Biochemist: The target is human RNA-binding protein 12 (RBM12), with this sequence: FCVYLKGLPFEAENKHVIDFFKKLDIVEDSIYIAYGPNGKATGEGFVEFRNEADYKAALCRHKQYMGNRFIQVHPITK

The starting antibody Fv, numbered sequentially along each chain, is: VH: QVQLVQSGAEVKKPGASVKVSCKASGYTFTSYHMNWVRQAPRQGLEWMGMIQPSEDETIYAQKFKDRVTMTRDTSTSTVYMELSSLRSEDTAVYYCARSGLDTGDYYFDYWGQGTLVTVSS VL: DIVMTQTPLSLSVTPGQPASISCRSSESLLFTDGETYFYWYLHKPGQPPQLLIYLGSNRASGVPDRFSGSGSGTDFTLKISRVEAEDVGVYYCMQKIEMPYTFGGGTKVEIK

Folding the sequences together gives this model.
């Protein structure tokens, strides 16, 4: 049960993803934040959830705030 | 029909606190954020922060974060904004304004009538 | 914080004539979903602000078609094709791409 993240802040770290999905049972070792060749975050990421209920709750956080900008949360179709 | 009804005008001294209420009706209270925006005399609009009533989660503008507290009572569909350590520059009309839970819902569609708070020594 | 700069500060318009208000943001308001998080509000005397234009160019429900919004990225324009007496008030642009949400300084529109 995985989601794709877009629009992450440049300073996003795993702790920010954990806080964004607080109260949900995330697989912390699955958190992935993409970085470009200049070492800055690209705004993309990935995280897994341990159960379907928390996965569905995570999708409802689409366009909620991480820091001062909202982010996109999309289902993964693969 | 959506209505947001705010509490009446307040007069306060510097250093005091004020608590303004905003009672919502005509929609599902927990399905929308409630924002607070103020306007000082002869000045523009200033966003202060918002609350998500279903989660009781708040986000405050940095300028106000140490002085503002937003709360809600879901049984009365009411949001409260408390501003502490009042100064004369806090004299303003304070508005509550509704927006969608998805922050991409994007605008303040309904506003309260405004509450004048006057801070004078 | 994103700064929203409006011009002009005021307009005095003959009824029936067009009016144009500009707003510039200090950063792009285009988000990764393809939407532009830019808005126009009208604040009439004695009333709360009312939404005119959302997401760059869309008219809010009940807003007459004499109001139109345009622009991209950082430069935005509100046009009133024929100003009427009920259009008097202060017009504000606003961005909602980044907190704190910020408004322009306002443009006062009045009738000559």
């Amino acid at each position: 049960f995985c989601v794709y993240l877009k629009g992450l802040p440049f300073e996003a770290e795993n702790k920010h993803v954990i806080d964004f999905f607080k109260k949900l049972d995330i697989v912390e070792d699955s958190i992935y934040i993409a970085y470009g060749p200049n070492g800055k975050a690209t705004g993309e990421g990935f995280v897994e959830f341990r159960n379907e209920a928390d996965y569905k709750a995570a999708l409802c956080r689409h366009k909620q705030y991480m820091g001062n900008r909202f982010i996109q949360v999309h289902p993964i179709t693969k | 029909q959506v209505q947001l009804v705010q509490s009446g005008a307040e007069v306060k001294k510097p250093g005091a606190s004020v608590k303004v209420s905003c009672k919502a009706s005509g929609y599902t209270f927990t399905s929308y954020h409630m924002n607070w925006v103020r306007q000082a005399p002869r000045q523009g609009l200033e966003w202060m922060g918002m609350i998500q009533p279903s989660e009781d989660e708040t986000i405050y503008a940095q300028k106000f974060k140490d002085r503002v507290t937003m709360t809600r009572d879901t049984s009365t569909s009411t949001v409260y904004m408390e501003l502490s350590s009042l100064r004369s520059e806090d004299t303003a009309v304070y508005y509550c304004a509704r927006s969608g839970l998805d922050t991409g819902d994007y605008y303040f569609d309904y506003w309260g009538q405004g509450t004048l708070v006057t801070v004078s020594s | 914080d994103i700064v929203m700069t409006q011009t002009p500060l005021s307009l005095s318009v003959t009824p029936g004539q067009p009016a144009s208000i500009s707003c510039r943001s200090s950063e792009s308001l285009l988000f990764t979903d393809g939407e532009t998080y830019f808005y126009w509000y009208l604040h009439k005397p004695g009333q709360p602000p009312q939404l005119l234009i959302y997401l760059g160019s869309n008219r809010a429900s009940g807003v007459p078609d004499r109001f139109s919004g345009s622009g991209s990225g950082t430069d935005f324009t509100l046009k009133i094709s024929r100003v009427e007496a009920e259009d008097v008030g202060v017009y504000y642009c606003m961005q909602k791409i980044e907190m704190p949400y910020t408004f322009g300084g306002g443009t006062k529109v009045e009738i000559k």

Structural biologist: Every structure and binding effect we discuss is computed, not measured.

Biochemist: Does the first candidate, light-chain M99H, lose affinity for the target?

Structural biologist: Yes, predicted affinity is lost. Light-chain Met99, in CDR-L3, rests against target Tyr65 and Asn68 and shares a backbone-to-backbone hydrogen bond with the latter. Histidine yields no reliable bound structure, perhaps because a rigid, polar ring replaces a flexible, nonpolar chain poorly.

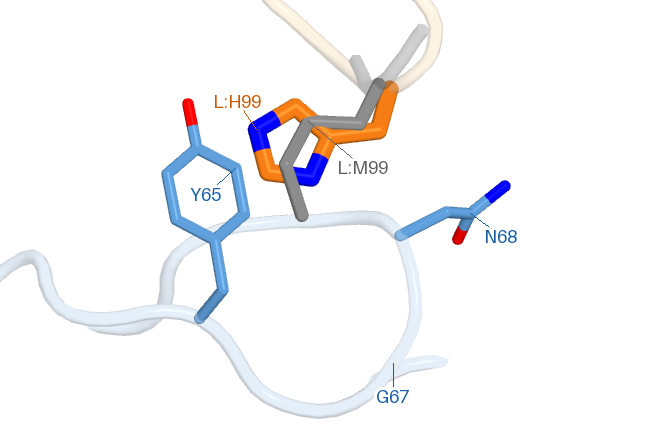
Light-chain M99H, with the old side chain in gray, the new one in orange, and target Tyr65, Gly67 and Asn68 in blue. These views use one predicted model apiece and draw its polar contacts as dashes; the discussion ignores those that don't recur across predictions.

Biochemist: Would light-chain M99F be a gain or a loss for binding?

Structural biologist: A predicted loss. Phenylalanine is nonpolar, yet the antibody again cannot be placed with confidence. Hydrophobicity alone seems insufficient beside target Tyr65 and Asn68, so shape probably matters too.

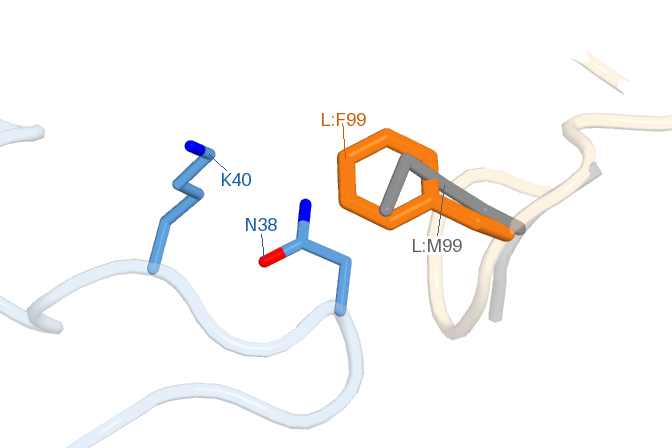
Light-chain M99F with target Asn38 and Lys40, the parent antibody superimposed on the new pose.

Biochemist: Up, down, or flat: how does light-chain M99L affect binding?

Structural biologist: Up, in the prediction, and this becomes the parent sequence. Leucine keeps methionine's packing and backbone hydrogen bond, while nearby light-chain Ile97 gains contact with target Arg69. I infer that a compact aliphatic side chain fits here better than either ring.

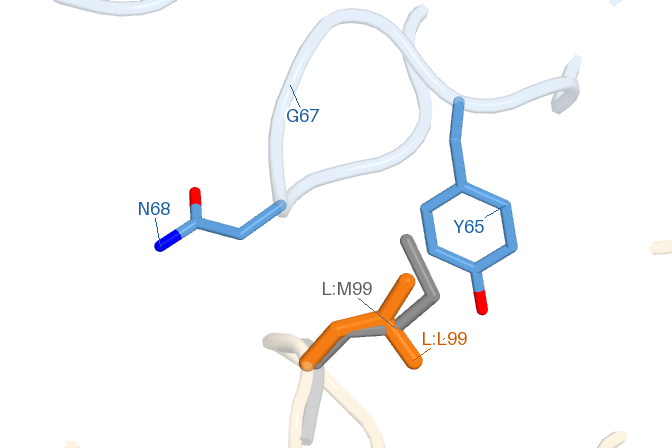
Light-chain M99L beside target Tyr65, Gly67 and Asn68.

Biochemist: Does light-chain K96Y strengthen or weaken the complex?

Structural biologist: It greatly weakens the modelled complex. Light-chain Lys96, also in CDR-L3, only grazes target Phe70, and with tyrosine no dependable pose emerges. The ring may be hard to accommodate, though there is no trustworthy structure to show why.

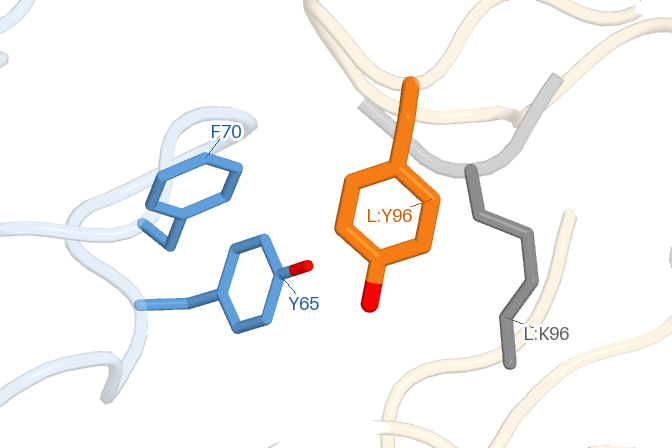
Light-chain K96Y with target Tyr65 and Phe70.

Biochemist: Does the light-chain D33Q candidate lose affinity?

Structural biologist: Yes, it is predicted to. Light-chain Asp33, in CDR-L1, forms a salt bridge with target Lys63, whereas neutral glutamine merely brushes target Lys6. The pose shifts, and hydrogen bonds disappear from light-chain Thr32 to target Gln72 and from light-chain Tyr37 to target Lys63. Heavy-chain Tyr106 picks up that lysine, apparently without making up the difference. The negative charge probably helps position this parent.

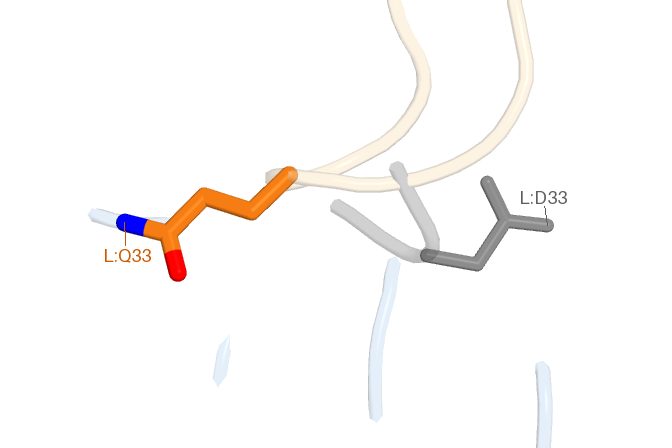
Light-chain D33Q, with the parent antibody superimposed on the new pose.

Biochemist: Would light-chain I97D be a gain or a loss?

Structural biologist: A large computed loss. Light-chain Ile97 lies against target Arg69, and aspartate leaves no convincing bound arrangement. An acid near arginine sounds attractive, but arginine also offers a hydrocarbon stem for packing, which may be what this position uses.

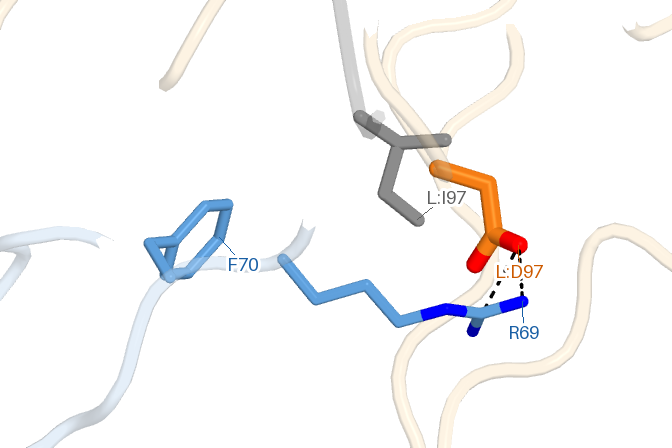
Light-chain I97D with target Arg69 and Phe70.

Biochemist: Is binding up, down, or flat with light-chain K96S?

Structural biologist: Predicted binding is sharply up, making this the parent sequence. Serine only skims target Tyr65 and Phe70, so its own contacts explain little. Elsewhere, light-chain Thr32 gains a backbone hydrogen bond to target Lys6. Removing a long, positive side chain may ease crowding or repulsion near a surface rich in basic residues.

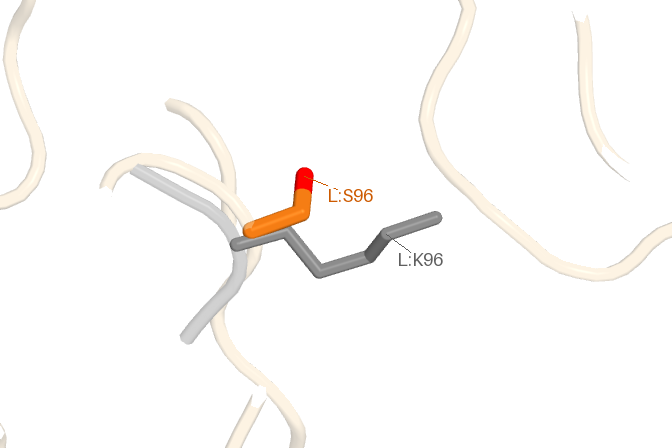
The light-chain K96S substitution in close-up.

Biochemist: Does heavy-chain Y106V strengthen or weaken the complex?

Structural biologist: It weakens it, by the prediction. In the current parent, heavy-chain Tyr106 of CDR-H3 hydrogen-bonds to the backbone of target Lys63 and nestles against target Tyr65 and Phe70. Valine makes no lasting contact, presumably for lack of reach and a hydroxyl. Heavy-chain Thr103 takes over some of those interactions, but heavy-chain Met50 loses touch with target Tyr65.

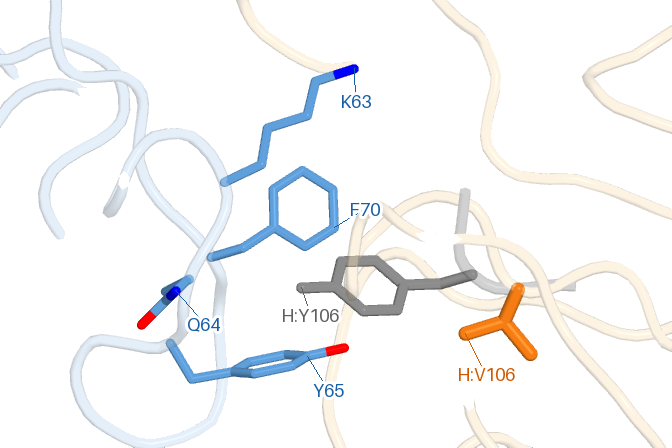
Heavy-chain Y106V with target Lys63, Gln64, Tyr65 and Phe70.

Biochemist: Does a candidate combining heavy-chain L101W and light-chain F31Y lose affinity?

Structural biologist: No, it gains predicted affinity, and both substitutions enter the parent sequence. In CDR-H3, tryptophan retains leucine's backbone hydrogen bond to target Gln64 and adds one from its side chain. In CDR-L1, tyrosine preserves phenylalanine's packing against target Gly7, Phe70 and Gln72, while its hydroxyl reaches the backbone of that Phe70. Each supplies a new donor, but since they arrive together, neither can be given the credit alone.

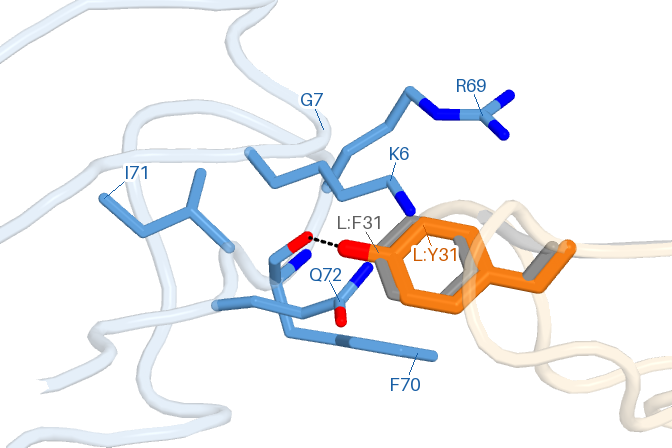
Light-chain F31Y with target residues including Gly7, Phe70 and Gln72.

Biochemist: Would light-chain S96W be a gain or a loss?

Structural biologist: A loss in predicted binding. Like serine, tryptophan hardly meets target Tyr65 and Phe70. However, heavy-chain Trp101 loses its hydrogen bonds to target Gln64, and heavy-chain Gly104 loses its bond to target Lys63. New salt bridges, from heavy-chain Glu55 and Glu57 to target Lys23 and Lys22 respectively, do not compensate. Bulk here may disturb how CDR-H3 sits.

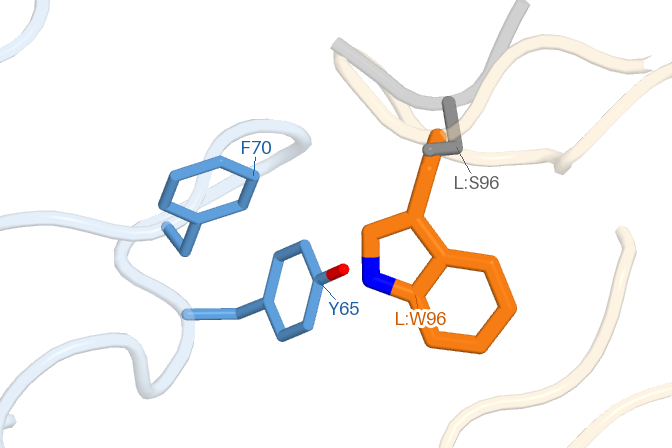
Light-chain S96W with target Tyr65 and Phe70.

Biochemist: Up, down, or flat for heavy-chain Y106T together with light-chain E98L?

Structural biologist: Computed binding is far down. Threonine keeps just a glancing contact with target Tyr65, and the hydrogen bonds from heavy-chain Trp101 and Gly104 vanish. In CDR-L3, leucine lies against target Asn68 and Arg69 but cannot reproduce glutamate's salt bridge to the arginine. Both substitutions plausibly hurt, in unknown proportions.

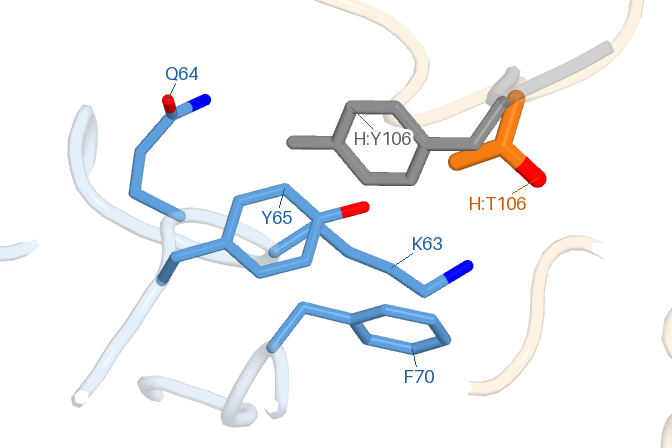
Heavy-chain Y106T with target Lys63, Gln64, Tyr65 and Phe70.

Biochemist: Do light-chain Y31F and Y101F together strengthen or weaken the complex?

Structural biologist: They weaken the predicted complex considerably. Both rings still pack, but light-chain position 31 loses its hydrogen bond to the backbone of target Phe70, and light-chain position 101, in CDR-L3, loses its bond to target Tyr65. Some heavy-chain contacts go too, although light-chain Ser96 gains a backbone bond to target Tyr65. This suggests that at least one of the hydroxyls matters.

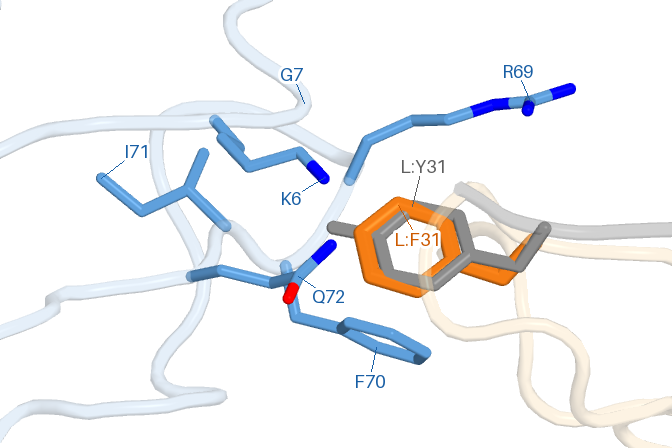
Light-chain Y31F with target residues including Gly7, Phe70 and Gln72.

Biochemist: Does pairing light-chain Y31F with light-chain S96Y cost affinity?

Structural biologist: Yes, expected affinity falls steeply. The parent's light-chain Tyr31 packs and hydrogen-bonds at target Phe70, while its Ser96 scarcely reaches that residue. The candidate has no credible pose to compare. I suspect the new tyrosine, since K96Y also fares badly and earlier parents dock with light-chain Phe31, but this pair does not separate the effects.

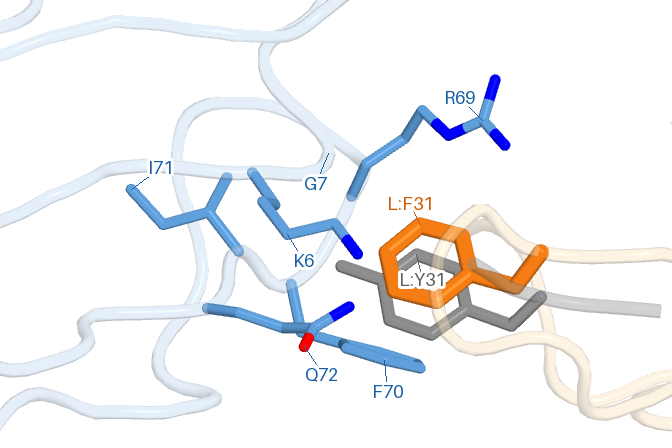
Light-chain Y31F in the candidate also carrying S96Y, with target residues including Gly7, Phe70 and Gln72.

Biochemist: Would light-chain Y31F plus light-chain L99D be a gain or a loss?

Structural biologist: A large predicted loss, with no reliable placement on the target. One substitution removes the hydroxyl that bonds to target Phe70. The other puts a charge where leucine meets target Tyr65 and Asn68. Stripping water from that charge could be costly, though its share of the loss is uncertain.

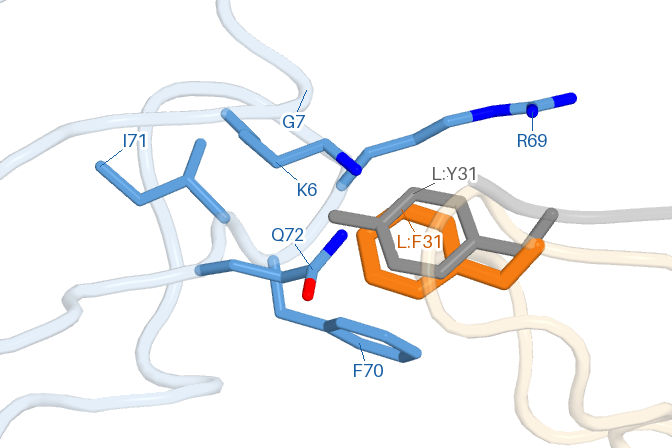
Light-chain Y31F in the candidate also carrying L99D, with target residues including Gly7, Phe70 and Gln72.

Biochemist: Which candidate ranks highest overall?

Structural biologist: The one carrying heavy-chain L101W and light-chain F31Y, K96S and M99L. Its predicted binding is far better than the starting antibody's, and its interface is modelled with moderate confidence.

Its sequence is: VH: QVQLVQSGAEVKKPGASVKVSCKASGYTFTSYHMNWVRQAPRQGLEWMGMIQPSEDETIYAQKFKDRVTMTRDTSTSTVYMELSSLRSEDTAVYYCARSGWDTGDYYFDYWGQGTLVTVSS VL: DIVMTQTPLSLSVTPGQPASISCRSSESLLYTDGETYFYWYLHKPGQPPQLLIYLGSNRASGVPDRFSGSGSGTDFTLKISRVEAEDVGVYYCMQSIELPYTFGGGTKVEIK

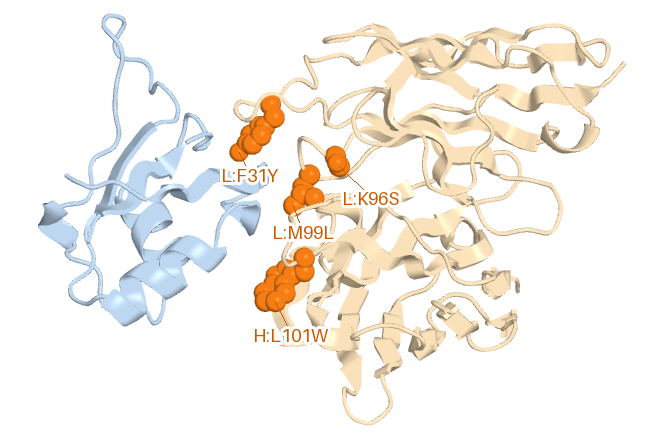
The whole final complex, with the target in pale blue, the antibody in pale orange, and side chains that differ from the start as orange spheres.

Biochemist: What does this target want from a binder?

Structural biologist: The predictions favor aromatic side chains that also donate hydrogen bonds along the target's strands. Heavy-chain Tyr106 and light-chain Tyr31, Tyr37 and Tyr101 surround target Tyr65 and Phe70, while heavy-chain Trp101 engages target Gln64.

They also favor nonpolar packing, with light-chain Leu99 and heavy-chain Met50 and Ile59 against target Tyr65, and light-chain Ile97 against target Arg69. Light-chain Glu98 supplies that arginine's countercharge, and light-chain Thr32 bonds to target Lys6 and Gln72. Aspartate is preferred to glutamine at light-chain position 33, although its salt bridge is not among the final contacts.

At light-chain position 96, small, neutral serine ranks above lysine, tyrosine and tryptophan despite making little contact. The predictions argue against bulk there, rings at light-chain position 99, aspartate at light-chain position 97 and possibly 99, shortening heavy-chain Tyr106, and removing the hydroxyls of light-chain Tyr31 and Tyr101 together.